Designing a minibinder against a BrnT family toxin

The surface this minibinder covers on its target, a BrnT family toxin from Haliscomenobacteraceae, takes in an exposed strand edge, the neighbouring sheet face and an acidic stretch near the C-terminus. All structures and binding effects here are computed, and none is measured.

Target sequence: MPDFEWDEKKNESNKKKHGLSFEQGSKVFDDPNRLQQIKTRGTERRYLTVGKAFKVFMTVIYTVRNLAFRIISVRRSRKDEREAYLTNSLTKQDDEYE

Starting binder, 85 residues: EKKKKISYEEFKKKVEEALKKLNKNLPKEISQFILKVLENAVSSGDEPSEPPFKQSRLKDGTIRIRIKFEKKGKRYRLIFLIFPQ

The binder's third strand pairs with the backbone of target Gln36 and Ile38. Its second helix lies across the sheet face, and its second strand offers basic side chains to target Asp94 and Asp95. Each round makes substitutions in the baseline, meaning the best binder so far.

Round 1 tries Glu29→Ala/Phe33→Lys, and the model finds binding much less likely. In the baseline helix, Glu29 forms a salt bridge with target Arg45, while Phe33 nestles among target Gln36, Ile38, Tyr47, Tyr62, Val64 and Phe69. Burying a charge in that largely hydrophobic patch is probably costly, but the variant cannot be placed reliably.

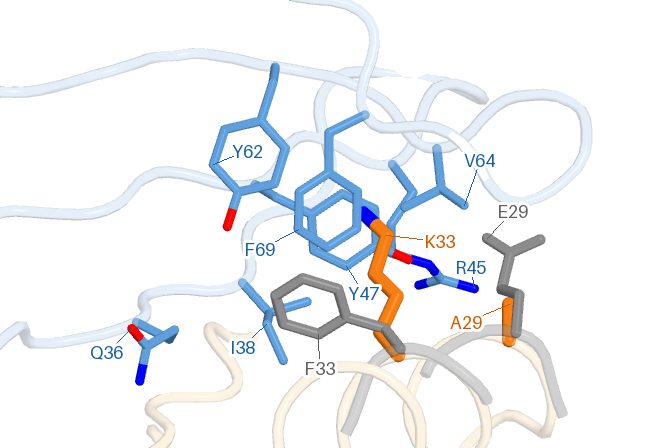
Phe33→Lys/Glu29→Ala overlaid on the baseline pose, with old side chains gray, new ones orange and target residues, including Arg45, Tyr47 and Tyr62, blue. Here and below, any dashes link polar atoms that lie close in one sampled model; the text counts only contacts that most of the models share.

Round 2, Arg66→His/Ile79→Phe, leaves predicted binding about the same. Histidine gives up the second strand's salt bridges from position 66 to target Asp94 and Asp95, while Phe79 keeps the backbone pairing with target Gln36. Either those bridges are dispensable or the phenylalanine compensates. Neither substitution is kept.

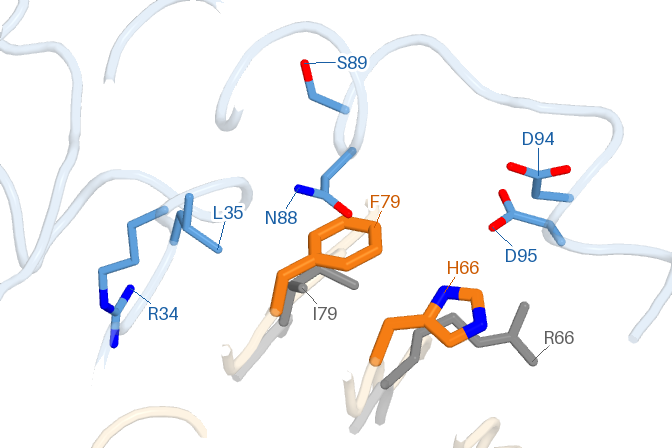
Ile79→Phe/Arg66→His with target Leu35, Asn88, Asp94 and Asp95.

With Leu78→Lys/Phe83→Tyr, round 3 is predicted to bind more weakly. On the third strand, Tyr83 reproduces phenylalanine's contacts with target Gln37, Ile38 and Lys39, while Lys78 loses leucine's glancing contact with target Arg34 and Gln36. These small changes do not clearly explain the drop.

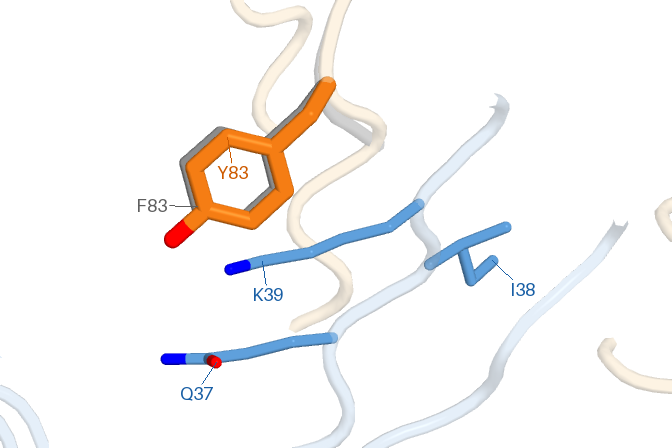
Phe83→Tyr beside target Gln37, Ile38 and Lys39.

Round 4 brings Lys36→Met/Pro84→Glu and tighter predicted binding. The helix lysine leaned only on target Phe69, whereas methionine also reaches target Val64, Leu67 and Ala68. Glu84, in a binder loop, just grazes target Thr40. An uncharged, flexible chain plausibly suits the greasy patch, though the two effects are not separated. Both substitutions enter the baseline.

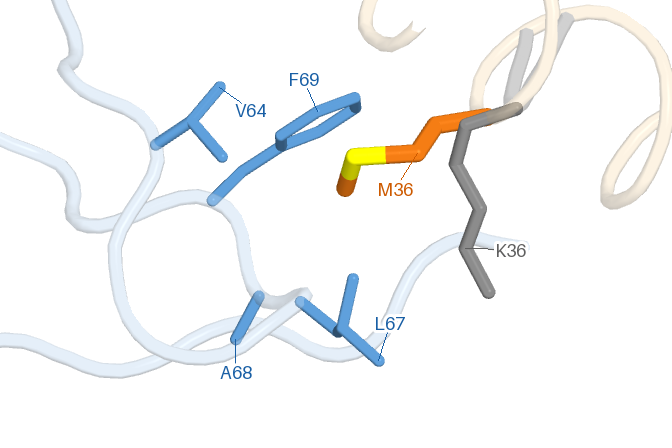
Lys36→Met with target Val64, Leu67, Ala68 and Phe69.

In round 5, Arg66→Asn/Phe80→Tyr makes binding less likely, by the model. Asparagine loses arginine's salt bridge and hydrogen bond to target Asp94. Tyr80 still rests on target Gln36 and Ile38, but its hydroxyl gains no target partner and may be costly to desolvate.

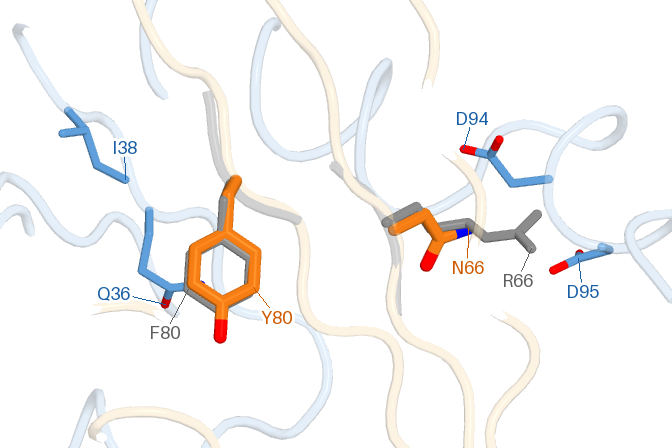
Phe80→Tyr/Arg66→Asn with target Gln36, Ile38, Asp94 and Asp95.

Round 6, Glu29→Trp/Arg66→Tyr, is predicted to bind far more weakly. Tryptophan spreads over target Ile38, Arg45 and Tyr47 but cannot pair with the arginine's charge. Tyr66 hardly reaches target Asp94, and binder Lys68 loses its bridge to target Asp95. Extra packing apparently fails to replace these charge pairs.

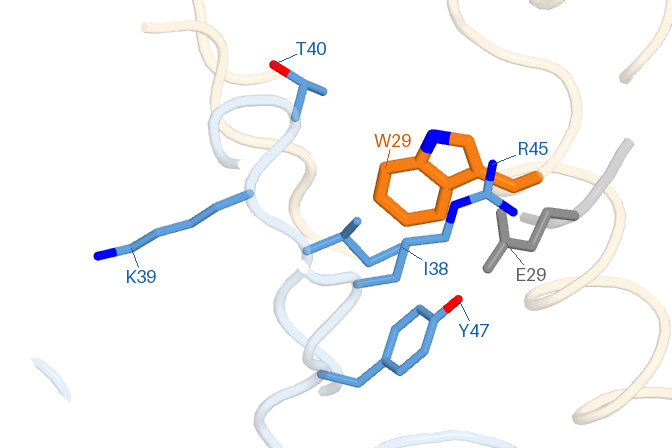
Glu29→Trp near target Ile38, Arg45 and Tyr47.

Phe33→Asn/Phe83→Leu, in round 7, sharply weakens predicted binding. Asn33 hydrogen-bonds to target Tyr62 but gives up the ring's contacts with target Gln36, Ile38 and Phe69. Leu83 preserves its predecessor's contacts, so suspicion falls mainly on the small polar residue at 33.

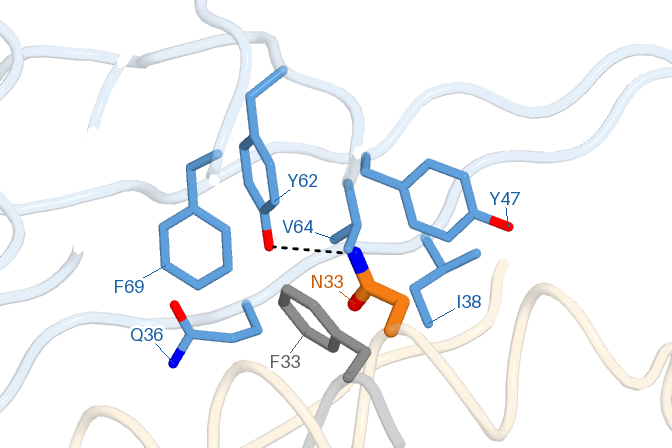
Phe33→Asn among target Ile38, Tyr47, Tyr62 and Phe69.

Round 8 pairs Arg66→Tyr/Leu78→Ala, which the model rates less likely to bind. Tyr66 keeps a hydrogen bond to the backbone of target Asp94, without the salt bridge. Alanine loses leucine's hold on target Pro32 and Arg34, and binder Lys74 and Tyr76 also leave that proline, suggesting this end of the strand loosens.

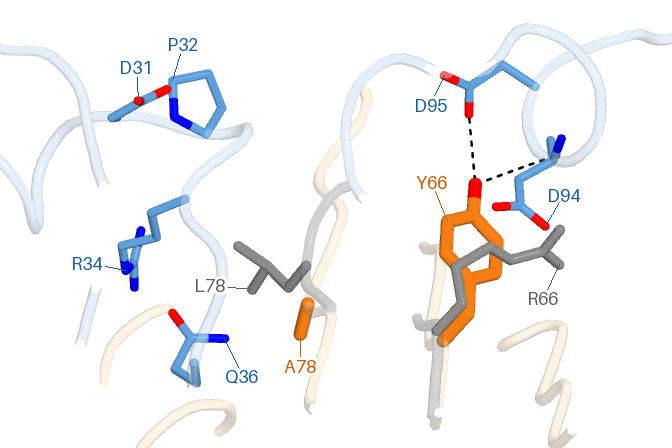
Arg66→Tyr/Leu78→Ala with target Pro32, Arg34 and Asp94.

For round 9, Phe33→Leu/Arg66→Leu, the prediction is much weaker binding. Leu33 still meets target Ile38, Tyr47 and Tyr62 but misses target Gln36 and Phe69, so hydrophobicity alone may not be enough there. Leu66 touches target Asp94 with none of arginine's polar bonds.

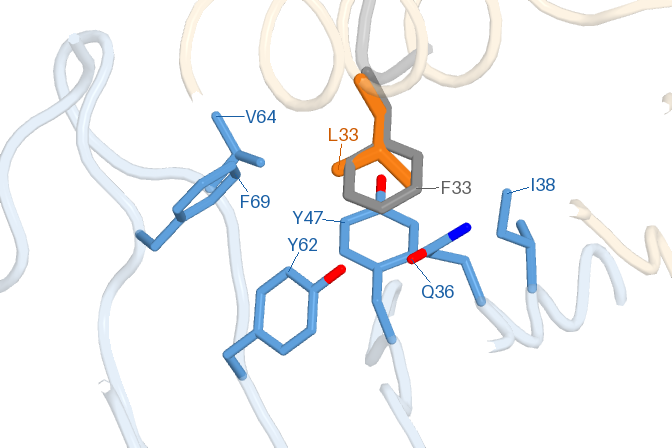
Phe33→Leu among target Gln36, Tyr47, Tyr62 and Phe69.

Round 10, Phe33→Tyr/Ile79→Val, is predicted to bind more tightly. Tyrosine retains the ring's packing and adds a hydrogen bond to target Tyr62. Valine, a good strand former, drops contact with target Ser89 but stays paired with target Gln36. The new hydrogen bond is a plausible cause, although valine may contribute. Both are carried forward.

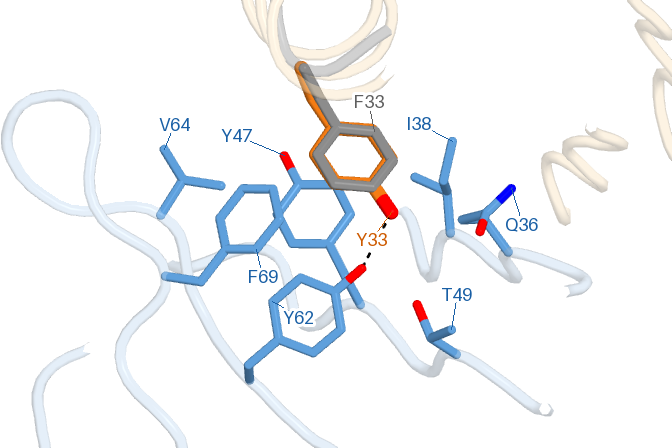
Phe33→Tyr among target Ile38, Tyr47, Tyr62 and Phe69.

Round 11 makes Arg64→Asn/Glu84→Asp, and binding becomes less likely by the model. On the second strand, Asn64 keeps the hydrogen bond to target Asn88 but loses the salt bridge to target Asp94. That loss may outweigh the hydrogen bond Asp84 gains to target Thr40.

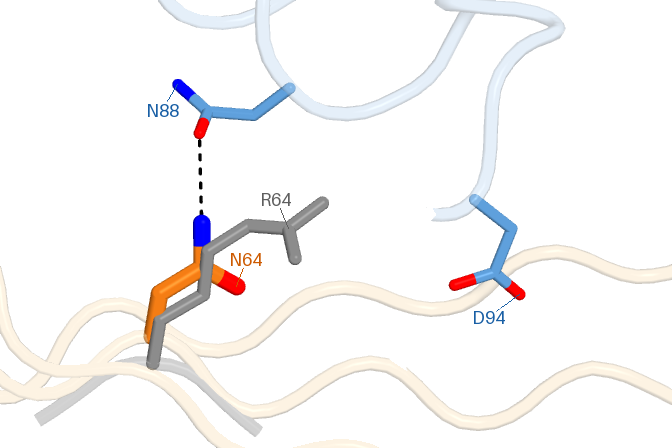
Arg64→Asn with target Asn88 and Asp94.

Lys14→Leu/Leu26→Met, in round 12, has no appreciable effect on predicted binding. These positions, in the binder's first helix and a loop, make no lasting target contact before or after. The baseline stands.

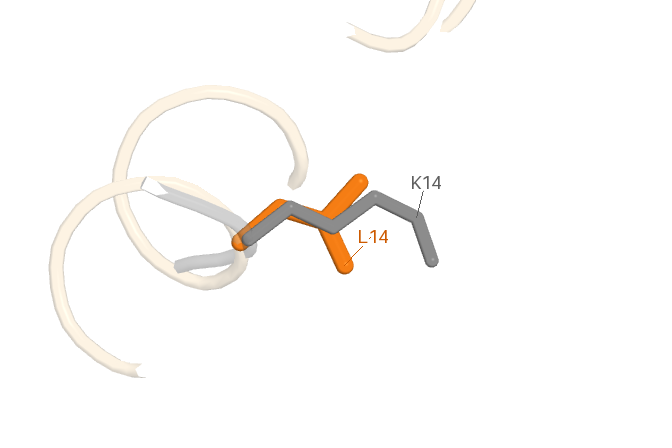
Lys14→Leu, with no target residue near enough to draw.

In round 13, Asn40→Leu/Lys74→Ile is about as likely to bind as the baseline, by the model. Helix position 40 trades a backbone hydrogen bond with target Met1 for packing against target Phe4, Phe29 and Phe69, perhaps an even exchange. Ile74 sits on target Pro32 as lysine did. Neither is retained.

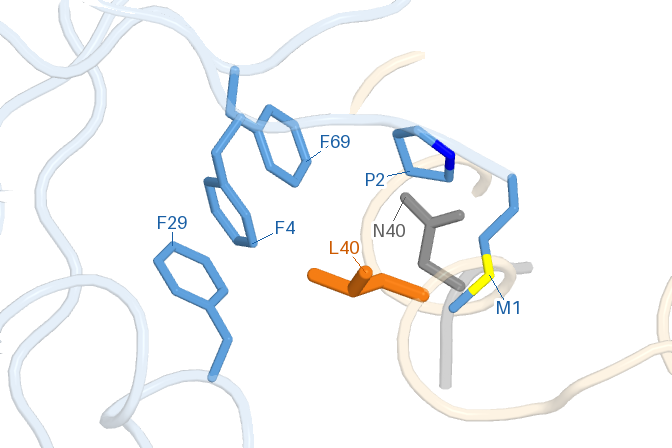
Asn40→Leu near target Met1, Pro2, Phe4, Phe29 and Phe69.

Round 14 tests Glu29→Asp/Arg75→Tyr, which the model finds far less likely to bind. Aspartate keeps the charge but may be too short to bridge to target Arg45, and binder Arg75 only brushed target Pro32 and Asn33. With no dependable structure for the complex, the cause stays uncertain.

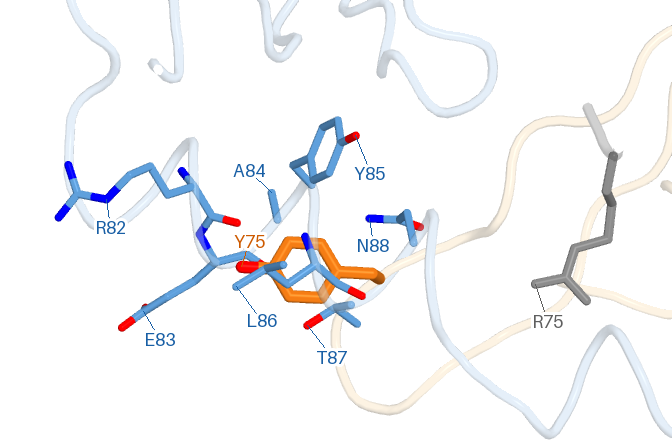
Arg75→Tyr overlaid on the baseline pose, with target Arg82 through Asn88.

With Tyr33→Met/Phe80→Met in round 15, modelled binding is much less likely. Both rings lay against target Gln36 and Ile38, and methionine offers neither their flat faces nor tyrosine's hydroxyl. That may be the reason, but the model settles on no trustworthy arrangement.

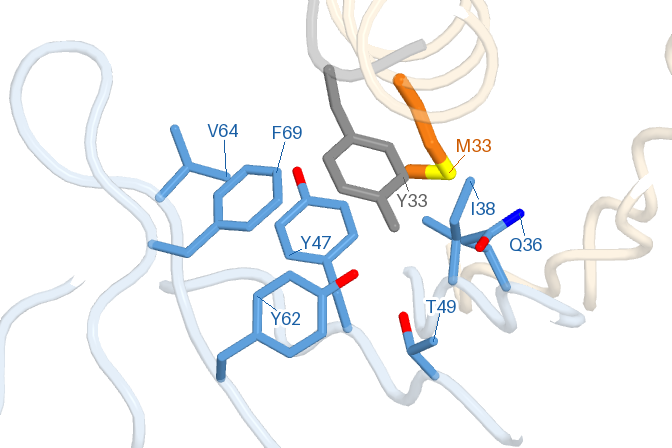
Tyr33→Met overlaid on the baseline pose, with target Ile38, Tyr47 and Tyr62.

Round 16, Glu29→Gln/Phe83→Leu, gives weaker predicted binding. Glutamine has glutamate's length without its charge, and the bridge to target Arg45 disappears. Leu83 keeps the strand pairing but loses contact with target Gln37, so either substitution could be responsible.

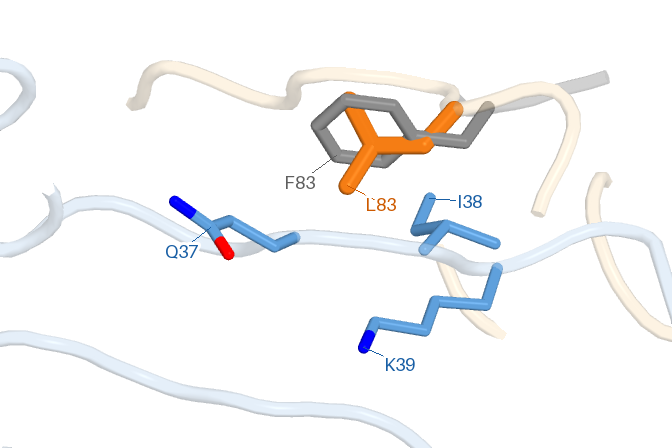
Phe83→Leu beside target Gln37, Ile38 and Lys39.

Round 17 introduces Tyr33→Arg/Arg75→Met and is predicted to bind much more weakly. Arg33 finds new hydrogen bonds, but abandons most of tyrosine's packing and lands near target Arg45, where like charges probably repel. Binder Met36 also slips off target Leu67 and Phe69, while position 75 remains marginal.

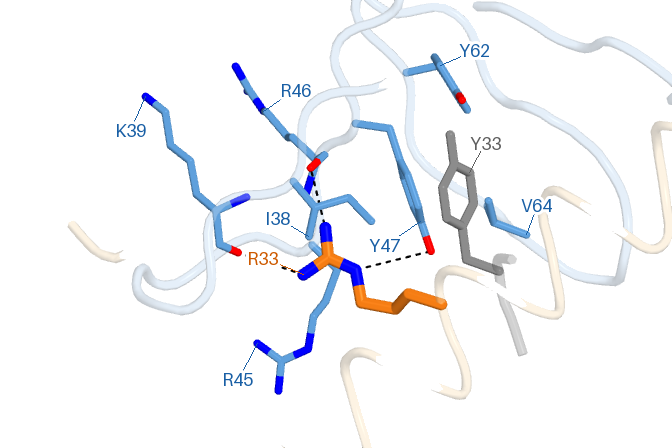
Tyr33→Arg near target Lys39, Arg45, Arg46 and Tyr47.

Asn40→Trp/Phe83→Gln, in round 18, lowers the modelled likelihood of binding. Trp40 adds contact with target Phe69 but loses the backbone hydrogen bond to target Met1. Gln83 stays paired with target Ile38 yet no longer covers target Gln37 and Lys39, suggesting that side-chain packing matters here too.

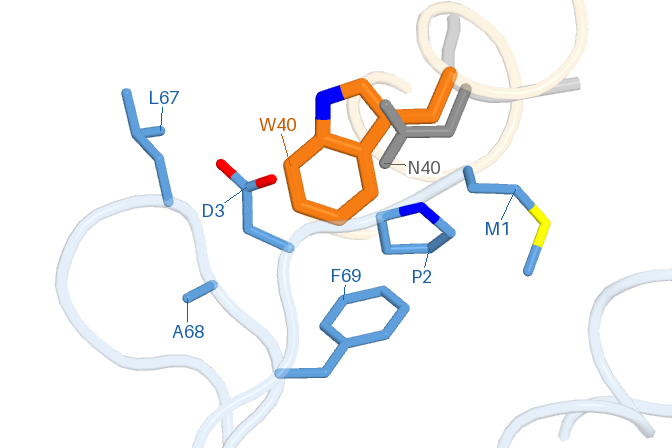
Asn40→Trp near target Met1, Pro2 and Phe69.

Round 19 applies Met36→Ala/Arg64→Pro, and predicted binding is far weaker. Alanine no longer reaches target Val64, Leu67 and Phe69, and proline loses the bonds to target Asn88 and Asp94. Lacking a backbone NH, proline may also distort the binder's second strand.

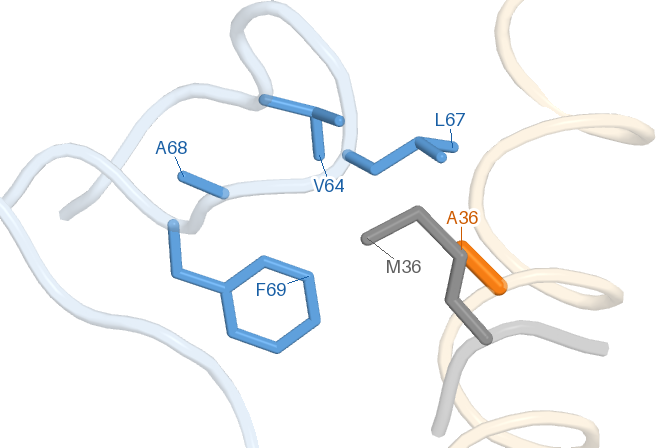
Met36→Ala with target Val64, Leu67, Ala68 and Phe69.

The best design overall comes from round 10 and carries Phe33→Tyr/Lys36→Met/Ile79→Val/Pro84→Glu. By the model it is much more likely to bind than the start, and its interface is predicted with confidence.

Final binder: EKKKKISYEEFKKKVEEALKKLNKNLPKEISQYILMVLENAVSSGDEPSEPPFKQSRLKDGTIRIRIKFEKKGKRYRLVFLIFEQ

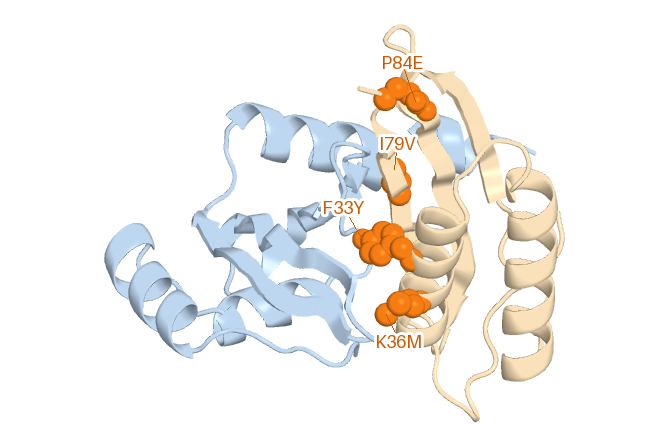
The final complex, with the target pale blue, the binder pale orange and side chains that differ from the start as orange spheres.

Since substitutions came in pairs, the preferences of single positions are inferred. On the binder's helix, the predictions favor an aromatic ring at 33, with tyrosine both filling the patch and bonding to target Tyr62. They also favor methionine at 36, reaching target Val64, Leu67 and Phe69, and glutamate at 29, facing target Arg45. Along the third strand they favor intact backbone pairing with target Gln36 and Ile38, supported by hydrophobic Leu78, Val79, Phe80 and Phe83. Binder Arg64 suits target Asp94, while binder positions 14, 26, 40, 66 and 74 each tolerate at least one alternative. The things to avoid, by the model, are a non-aromatic residue at 33, replacing glutamate at 29, trimming 36 or 78 to alanine, and giving up the positive charge at 64.